The binder covers a mostly helical surface on a STAS domain-containing protein from Teredinibacter turnerae. Exposed hydrophobic side chains form the middle of this patch, with polar and charged groups on the surrounding helices and loops. All structures and binding effects described here are model predictions, and experiments might show something different.

Target sequence: MEAVTCTTKNNQQTVAFGQELTIFQVDDIHQAMLLGIDFEKDVYLDLSQIKEFDTTGVQLLIALNKSITSNGKKTYLSEASEDAQSCLELFNITDLFAAAHA

Starting binder, an 85-residue miniprotein: SDEEDRYLKRIFFGDKDYIINDARNGNGRAPGGISIKEAKDVLDIIIEFLKENLERLKKNEPKLKKVIKYKELAIKYYEELRKLL

Co-folded model of the target and the binder:
Amino acid sequence: MEAVTCTTKNNQQTVAFGQELTIFQVDDIHQAMLLGIDFEKDVYLDLSQIKEFDTTGVQLLIALNKSITSNGKKTYLSEASEDAQSCLELFNITDLFAAAHA
Amino acid sequence: SDEEDRYLKRIFFGDKDYIINDARNGNGRAPGGISIKEAKDVLDIIIEFLKENLERLKKNEPKLKKVIKYKELAIKYYEELRKLL
């Protein structure tokens, strides 16, 4: 299972994560994102498969959002597993991400 | 419970003090591959959001004692990390 998949369909770029977004994966994920994302376009995050998610993953997502918003674009949270949602809520960062149906 | 403690510790602290160690030993990258400049901004954002939530939590849900405890510990830890950058 790949740690992250970056795709673009109908001008919508999606970053879909695997089951783990922790210190053991984030360096590889960060590198893949740098190669696969156009930072001058909106990004949709798919966290639906996440089973393990901690402060390391949170830091990466905040960094991604900062890069995207610095170019006047938005990062949307399209889906989140229960585990991902719990972690985002514990950090109180769900409001960083734009609603998919804004 | 011991499971809740382990879960909250893992969420807020992960496995190690990774931001500081990588930033000091890498080519300007924090643990998780972000730059030192990004790490400073990320820590400022995390600290701000945790403090805001902690105030609301203490007022509205004071019975969530372990969540409050670990958020206080996390804020202190992230503030110390921020001082090192």

At the start, the binder's first helix lies against target Leu90 and Phe91. Its third helix runs across target Gln59, Ile62 and Lys66 toward Asn92, while the second helix reaches target Ile23 and the fourth makes a hydrogen bond to target Thr55. Each round alters the current lead, the best design so far, and is judged against it.

## Round 1: Tyr18→Arg and Glu38→Ser

Binder Tyr18, in the second helix, rests against target Ile23, and Glu38, in the third, grazes target Ser67. The double swap ranks far worse and is dropped. The variant cannot be placed reliably on the target, so no new contacts can be read. Losing the aromatic ring is a plausible cause, though the two swaps are not separated.

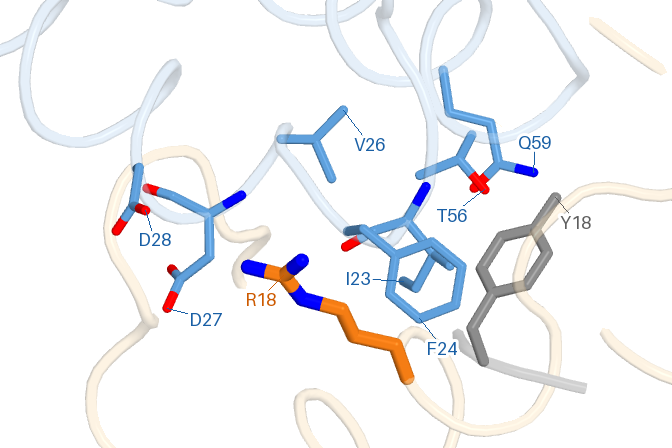
Tyr18→Arg overlaid on the earlier pose near target Ile23, Val26 and Asp27, with the old side chain gray, the new one orange and target residues blue. In every panel, a dashed line is a polar contact in that particular model; the text goes by what most predictions agree on, which may be fewer bonds.

## Round 2: Phe49→Arg

In the binder's third helix, Phe49 lies against target Asn92 and Leu96, and its backbone hydrogen-bonds to Asn92. Arginine is predicted to strengthen binding, and this variant becomes the current lead. Arg49 keeps those contacts, reaches target Ile93, bonds to the Asn92 backbone and forms a salt bridge with target Asp95. Its long stem probably replaces the ring's packing while its charged tip suits the acidic rim.

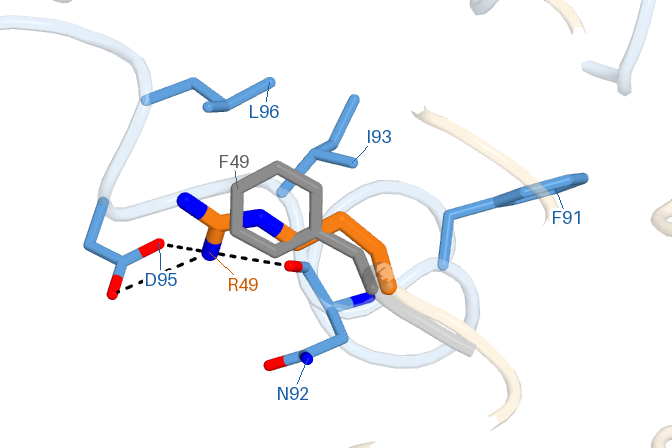
Phe49→Arg beside target Asn92, Ile93, Asp95 and Leu96.

## Round 3: Ile46→Tyr

Binder Ile46, a turn earlier, nestles among target Gln59, Ile62 and Phe91. The tyrosine variant is a far poorer predicted binder, so isoleucine stays. No dependable complex emerges; the site is likely too tight for a large ring with a polar tip.

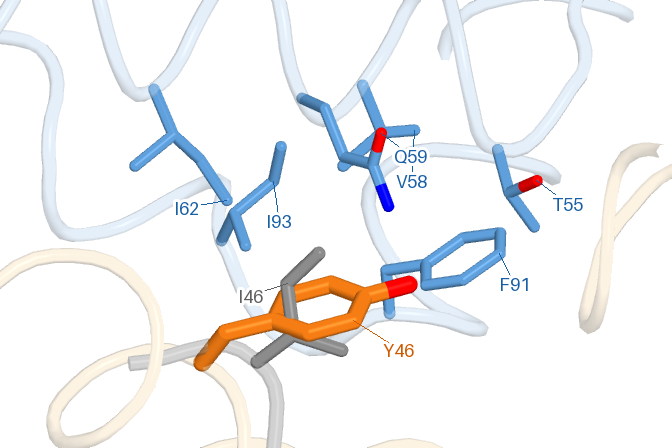
Ile46→Tyr among target Gln59, Ile62 and Phe91.

## Round 4: Leu8→Ile and Gly33→Asn

Leu8, in the binder's first helix, contacts target Leu90, while the backbone of loop residue Gly33 bonds to target Asp27 in the current lead. Predicted binding weakens sharply, and neither swap is kept. Ile8 makes no lasting contact, and Asn33 only brushes target His30. Binder Ile46 and Lys71 also lose some packing, which a new salt bridge from binder Arg10 to target Glu52 apparently cannot offset.

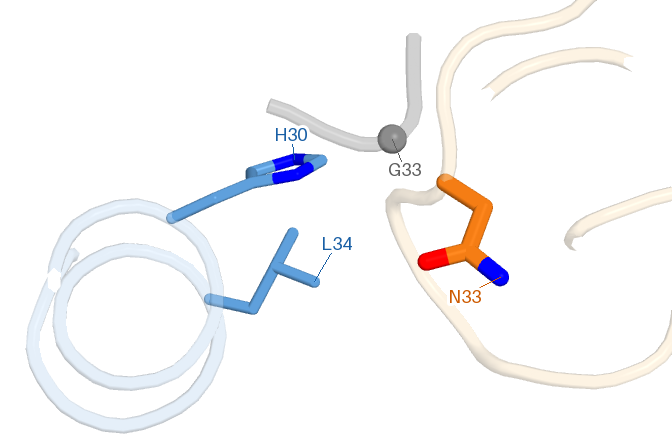
Gly33→Asn near target His30 and Leu34, with the old binder overlaid on the new pose.

## Round 5: Phe13→Asp and Arg49→Lys

Phe13, in the binder's first helix, skims target Thr55, and Arg49 engages target Asn92 and Asp95. This pair ranks far worse and is discarded. The model finds no convincing placement. Lysine keeps the charge but may not reproduce arginine's hydrogen bonds, or aspartate may unsettle the binder's own fold.

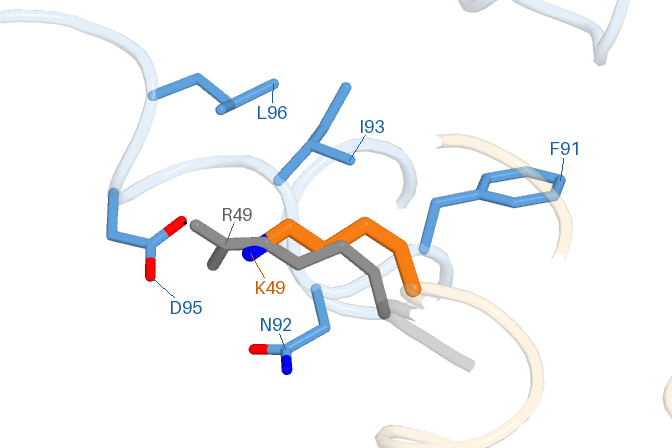
Arg49→Lys beside target Asn92 and Asp95.

## Round 6: Phe13→Leu and Asp15→Gly

Binder Phe13 and the nearby loop residue Asp15 make only glancing contact, with target Thr55 and Phe24 respectively. The result is a poorer predicted binder, and the current lead stands. Both new residues remain marginal contacts. Backbone hydrogen bonds appear to target Thr56 and Gln59, but binder Tyr7, Leu8 and Ile11 all lose their packing against target Leu90, which may be the greater cost.

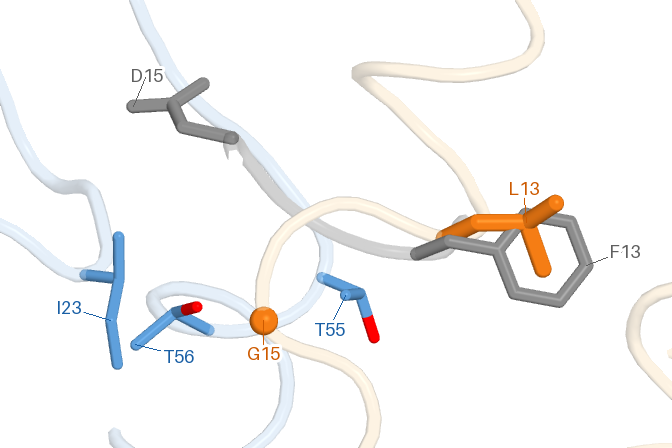
Phe13→Leu and Asp15→Gly near target Ile23, Thr55 and Thr56, with the old binder overlaid on the new pose.

## Round 7: Lys16→Ala and Ala30→Leu

Neither Lys16, in the binder's second helix, nor Ala30, in the following loop, touches the target consistently. Together the swaps rank better, and both are carried forward. The binder shifts: the Ala16 backbone bonds to target Gln59, and Leu30 settles against target Ala63 and Ser67. Binder Asp15 gains contacts with target Ile23 and Thr56, and Tyr18 with target Val26, although Ile46 leaves Gln59. The gain may come from this overall reseating and cannot be assigned to either swap.

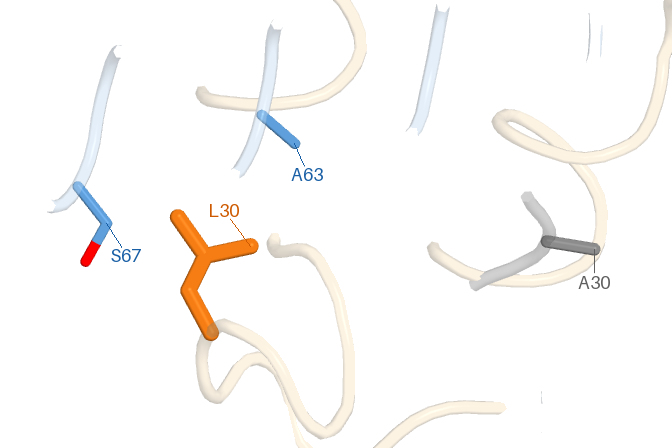
Ala30→Leu by target Ala63 and Ser67, with the old binder overlaid on the new pose.

## Round 8: Tyr18→Gln and Tyr78→Phe

Binder Tyr18 now lies against target Ile23, Val26, Thr56 and Gln59 and hydrogen-bonds to His30. Tyr78, in the binder's fourth helix, bonds to target Thr55 and contacts Phe91. These swaps are predicted to weaken binding and are set aside. Gln18 merely grazes Ile23, Phe78 keeps its packing without the hydrogen bond, and binder backbone bonds to Thr56 and Gln59 disappear. Either the missing ring or the missing hydroxyl could be responsible.

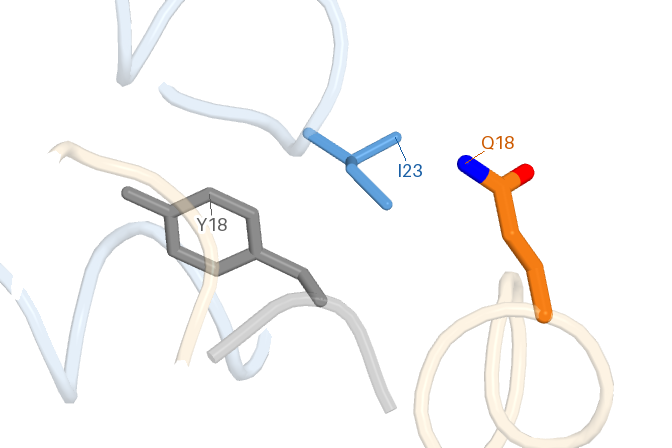
Tyr18→Gln near target Ile23, with the old binder overlaid on the new pose.

## Round 9: Ile11→Lys and Arg49→Met

Ile11, in the binder's first helix, fits against target Cys87, Leu90 and Phe91 and shares a backbone hydrogen bond with Thr55. Binder Arg49 pairs with target Asp95. The variant ranks far worse and is not kept. Lys11 retains the backbone bond but trades Cys87 and Phe91 for target Phe53, while Met49 packs without a salt bridge. A charge in a hydrophobic site and a lost ion pair probably both hurt.

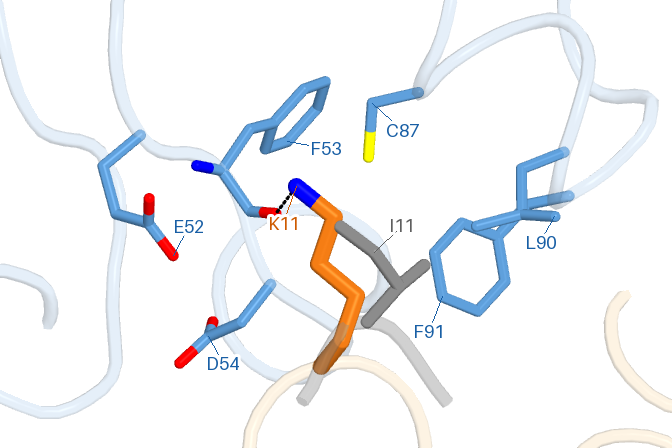
Ile11→Lys among target Phe53, Cys87, Leu90 and Phe91.

## Round 10: Gly14→Thr and Leu30→Arg

Both positions lie in binder loops: Gly14 lightly touches target Asp54, Thr55 and Thr56, and Leu30 rests on target Ala63 and Ser67. The combination is a better predicted binder and becomes the current lead. Thr14 remains a light contact, whereas Arg30 forms a salt bridge with target Asp27 and the binder's Gly32 backbone bonds to target His30. Less favorably, binder Asp22 approaches the like-charged Asp27, and Asp15 loses its bond to Thr56. The salt bridge is a tempting explanation, but a double swap cannot establish it.

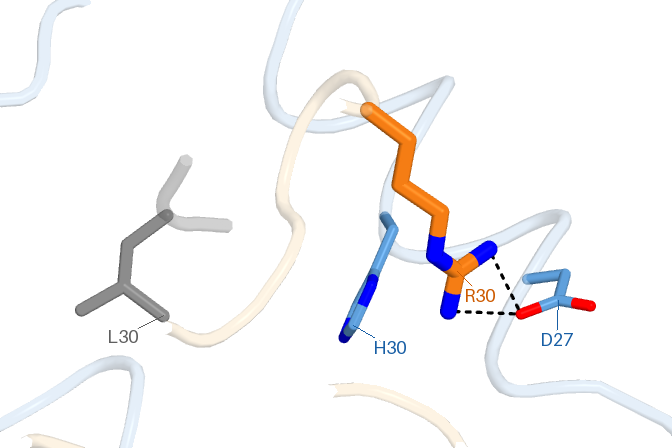
Leu30→Arg near target Asp27 and His30, with the old binder overlaid on the new pose.

## Round 11: Thr14→Gly

This swap reverts only binder Thr14, which skims target Asp54, Thr55 and Thr56. It ranks worse, so threonine contributes in its own right and stays. Glycine makes the same faint contacts, leaving the difference unexplained at the interface. Threonine may help by making the loop less flexible.

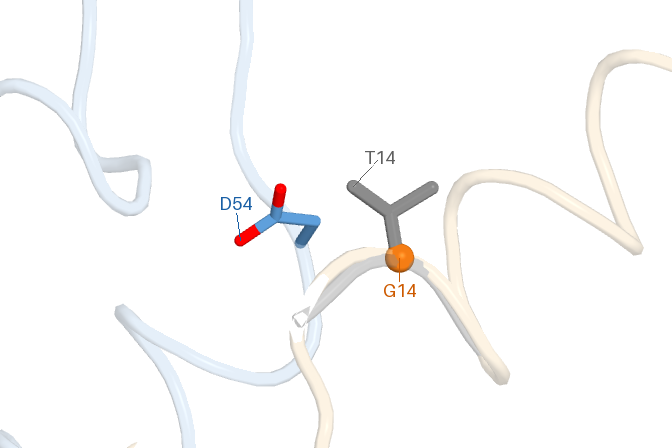
Thr14→Gly beside target Asp54.

## Round 12: Tyr18→Leu

The ring of binder Tyr18 covers target Ile23, Val26 and Thr56. Leucine is predicted to weaken binding greatly and is rejected. It finds no stable contact, and binder Ala16 and Ile19 lose their backbone bonds to target Gln59. Hydrophobicity alone seems insufficient: tyrosine's reach and flat face probably seat the second helix, consistent with the earlier arginine and glutamine variants.

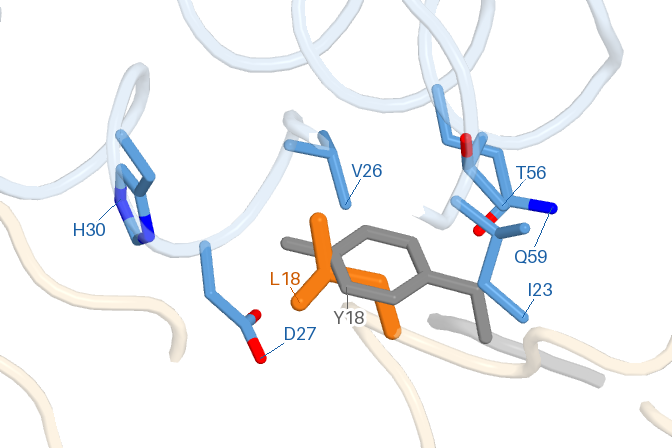
Tyr18→Leu near target Ile23, Val26, Thr56 and Gln59.

## Round 13: Arg30→Pro and Asp41→Lys

Binder Arg30 forms a salt bridge with target Asp27, and Asp41, in the third helix, forms another with target Lys66. A far poorer predicted binder results, leaving the current lead unchanged. Its position on the target is uncertain. Lys41 would likely repel Lys66, and proline could distort the loop.

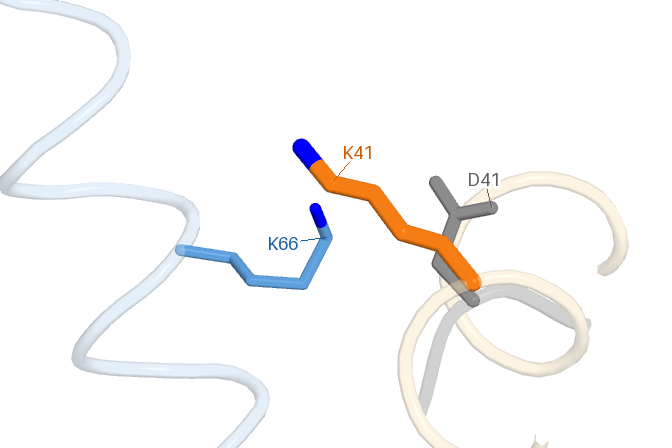
Asp41→Lys overlaid on the earlier pose beside target Lys66.

## Round 14: Glu52→Asp and Asn53→Asp

In the binder's third helix, Glu52 brushes target Asn92 and Asn53 lies against it. The ranking is essentially unchanged, and the swaps are not adopted. Both aspartates keep similar contacts, though binder Arg56 loses its hydrogen bond to Asn92. This edge appears to tolerate modest polar changes.

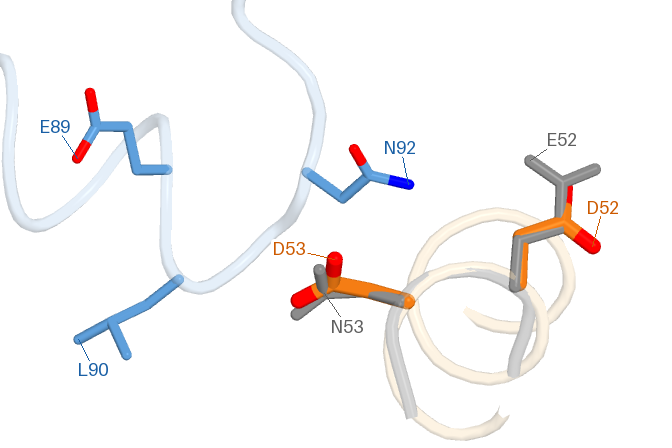
Glu52→Asp and Asn53→Asp near target Glu89, Leu90 and Asn92.

## Round 15: Arg30→Gln and Arg56→Ser

Binder Arg30 pairs with target Asp27, while Arg56, in the third helix, hydrogen-bonds to target Asn92. Predicted binding stays about level, and the current lead is retained. Gln30 only grazes target Gln31, and Ser56 has no persistent partner. Both lost interactions therefore look dispensable, perhaps because water competes for them. This fits with Thr14 supplying part of the gain in round 10.

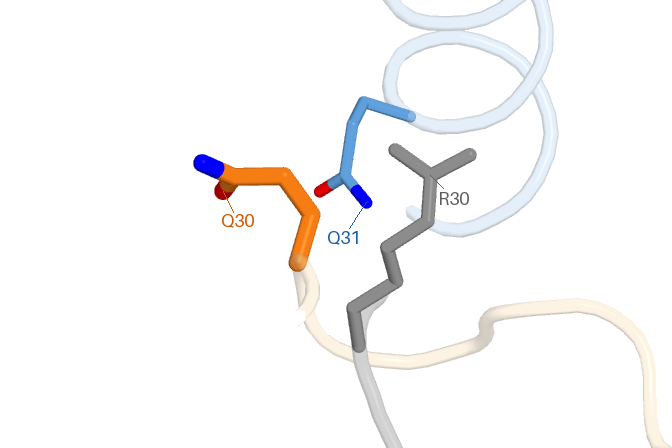
Arg30→Gln near target Gln31, with the old binder overlaid on the new pose.

## Round 16: Ile11→Phe

Binder Ile11 occupies the hydrophobic patch formed by target Cys87, Leu90 and Phe91. Phenylalanine ranks far worse and is dropped. The backbone bond to target Thr55 survives, but the ring picks up target Phe53 and Asp54 while losing Phe91. The site seems to select for shape, favoring a compact, branched side chain.

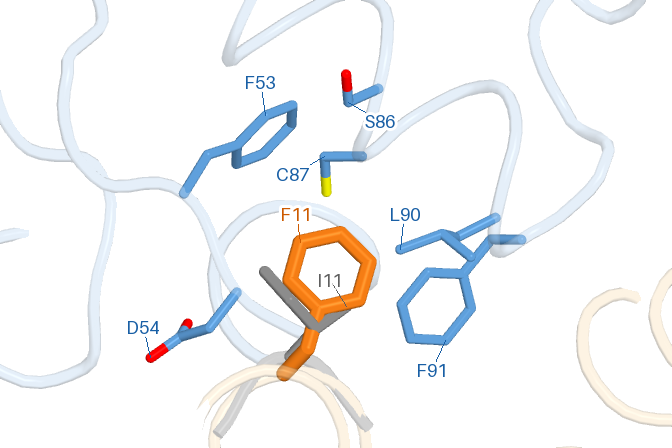
Ile11→Phe among target Phe53, Asp54, Cys87, Leu90 and Phe91.

## Round 17: Gly32→Leu and Tyr78→Leu

The backbone of binder loop residue Gly32 bonds to target His30, and binder Tyr78 bonds to target Thr55. The pair is predicted to weaken binding substantially, so neither is kept. Leu32 preserves the backbone bond, but Leu78 has no consistent target contact. Losing the Thr55 bond is one likely cost, as in round 8, though replacing glycine may also strain the loop.

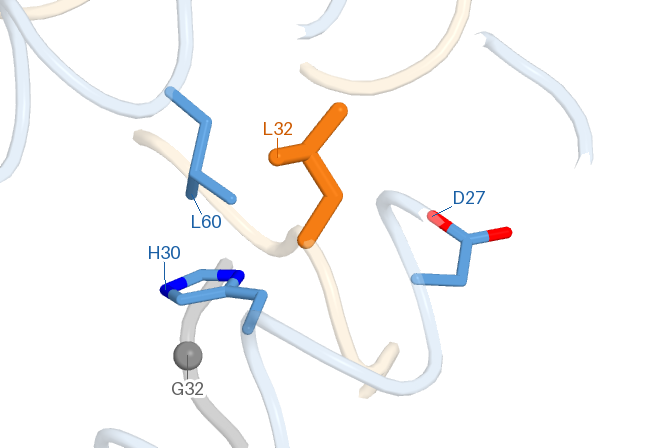
Gly32→Leu near target Asp27, His30 and Leu60, with the old binder overlaid on the new pose.

## Round 18: Val42→Ser and Arg49→Tyr

On the binder's third helix, Val42 sits against target Gln59, Ile62 and Ala63, and Arg49 engages target Asn92, Ile93 and Asp95. The variant is a much poorer predicted binder and is discarded. It yields no trustworthy bound structure. Serine would offer less hydrophobic surface and tyrosine cannot form the salt bridge, so either may contribute.

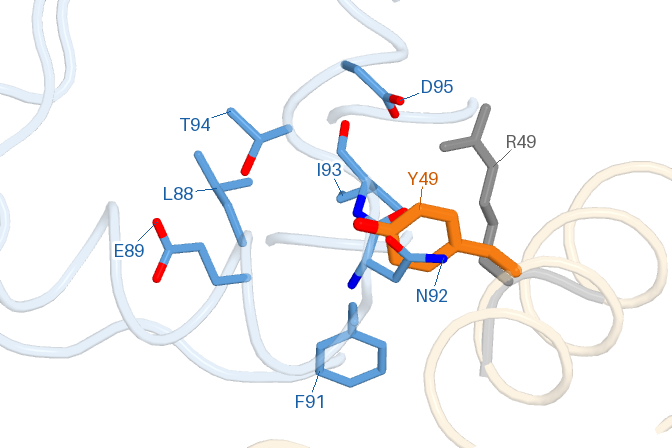
Arg49→Tyr overlaid on the earlier pose near target Asn92, Ile93 and Asp95.

## Round 19: Arg10→Trp and Ile11→Met

Arg10, in the binder's first helix, skims target Glu52, Phe53 and Asp54, while neighboring Ile11 contacts target Cys87, Leu90 and Phe91. The swaps rank worse, and the current lead holds. Trp10 lies against Asp54, and Met11 gains Phe53 and Asp54 but gives up Phe91. Lysine and phenylalanine lost that same contact, which suggests it matters, although tryptophan's share here is unknown.

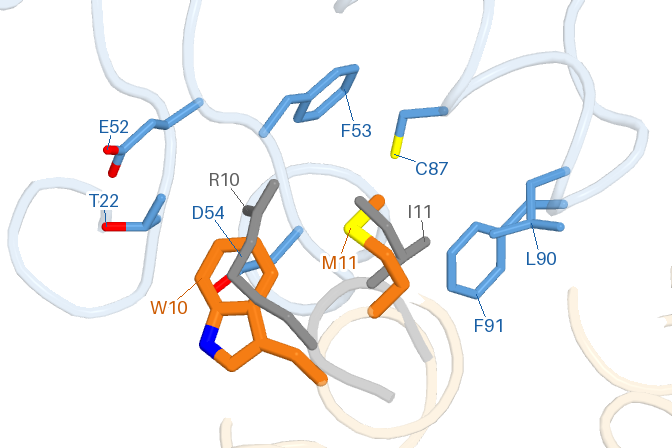
Arg10→Trp and Ile11→Met near target Phe53, Asp54, Leu90 and Phe91.

## What the predictions favor

The best design overall comes from round 10 and ranks far better than the start. It carries Gly14→Thr, Lys16→Ala, Ala30→Arg and Phe49→Arg.

Final sequence: SDEEDRYLKRIFFTDADYIINDARNGNGRRPGGISIKEAKDVLDIIIERLKENLERLKKNEPKLKKVIKYKELAIKYYEELRKLL

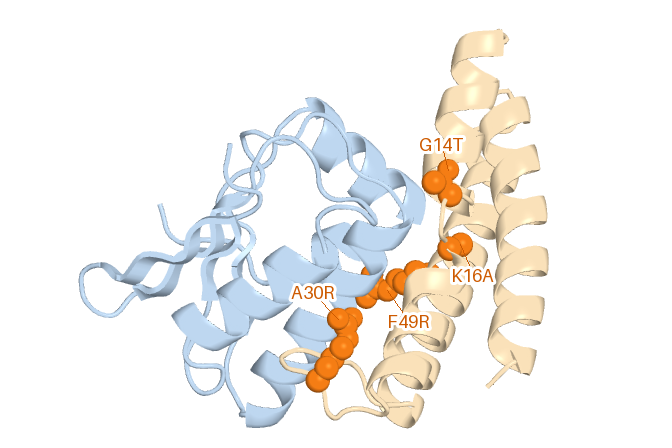
The final complex, with the target pale blue, the binder pale orange and side chains that differ from the start as orange spheres.

The predictions favor closely fitted hydrophobic side chains over the target's center: binder Ile11 against target Cys87, Leu90 and Phe91, and binder Val42 and Ile46 around target Ile62. Binder Tyr7, Leu8, Phe12 and Leu50 complete this cover. Beside it, tyrosine is preferred at binder position 18, spanning target Ile23, Val26 and Thr56, and threonine is preferred to glycine at position 14.

At the rim, the predictions favor arginine at binder position 49, facing target Asn92 and Asp95. Paired swaps give more tentative support to alanine at 16, an acid at 41 opposite target Lys66, and tyrosine at 78 for the bond to target Thr55. Binder positions 30, 52, 53 and 56 tolerate the polar alternatives tried. The changes to avoid are large rings at 11 or 46, loss of the ring at 18 and, with less certainty, a positive charge at 11 or 41 or anything that loosens the first helix from target Leu90 and Phe91.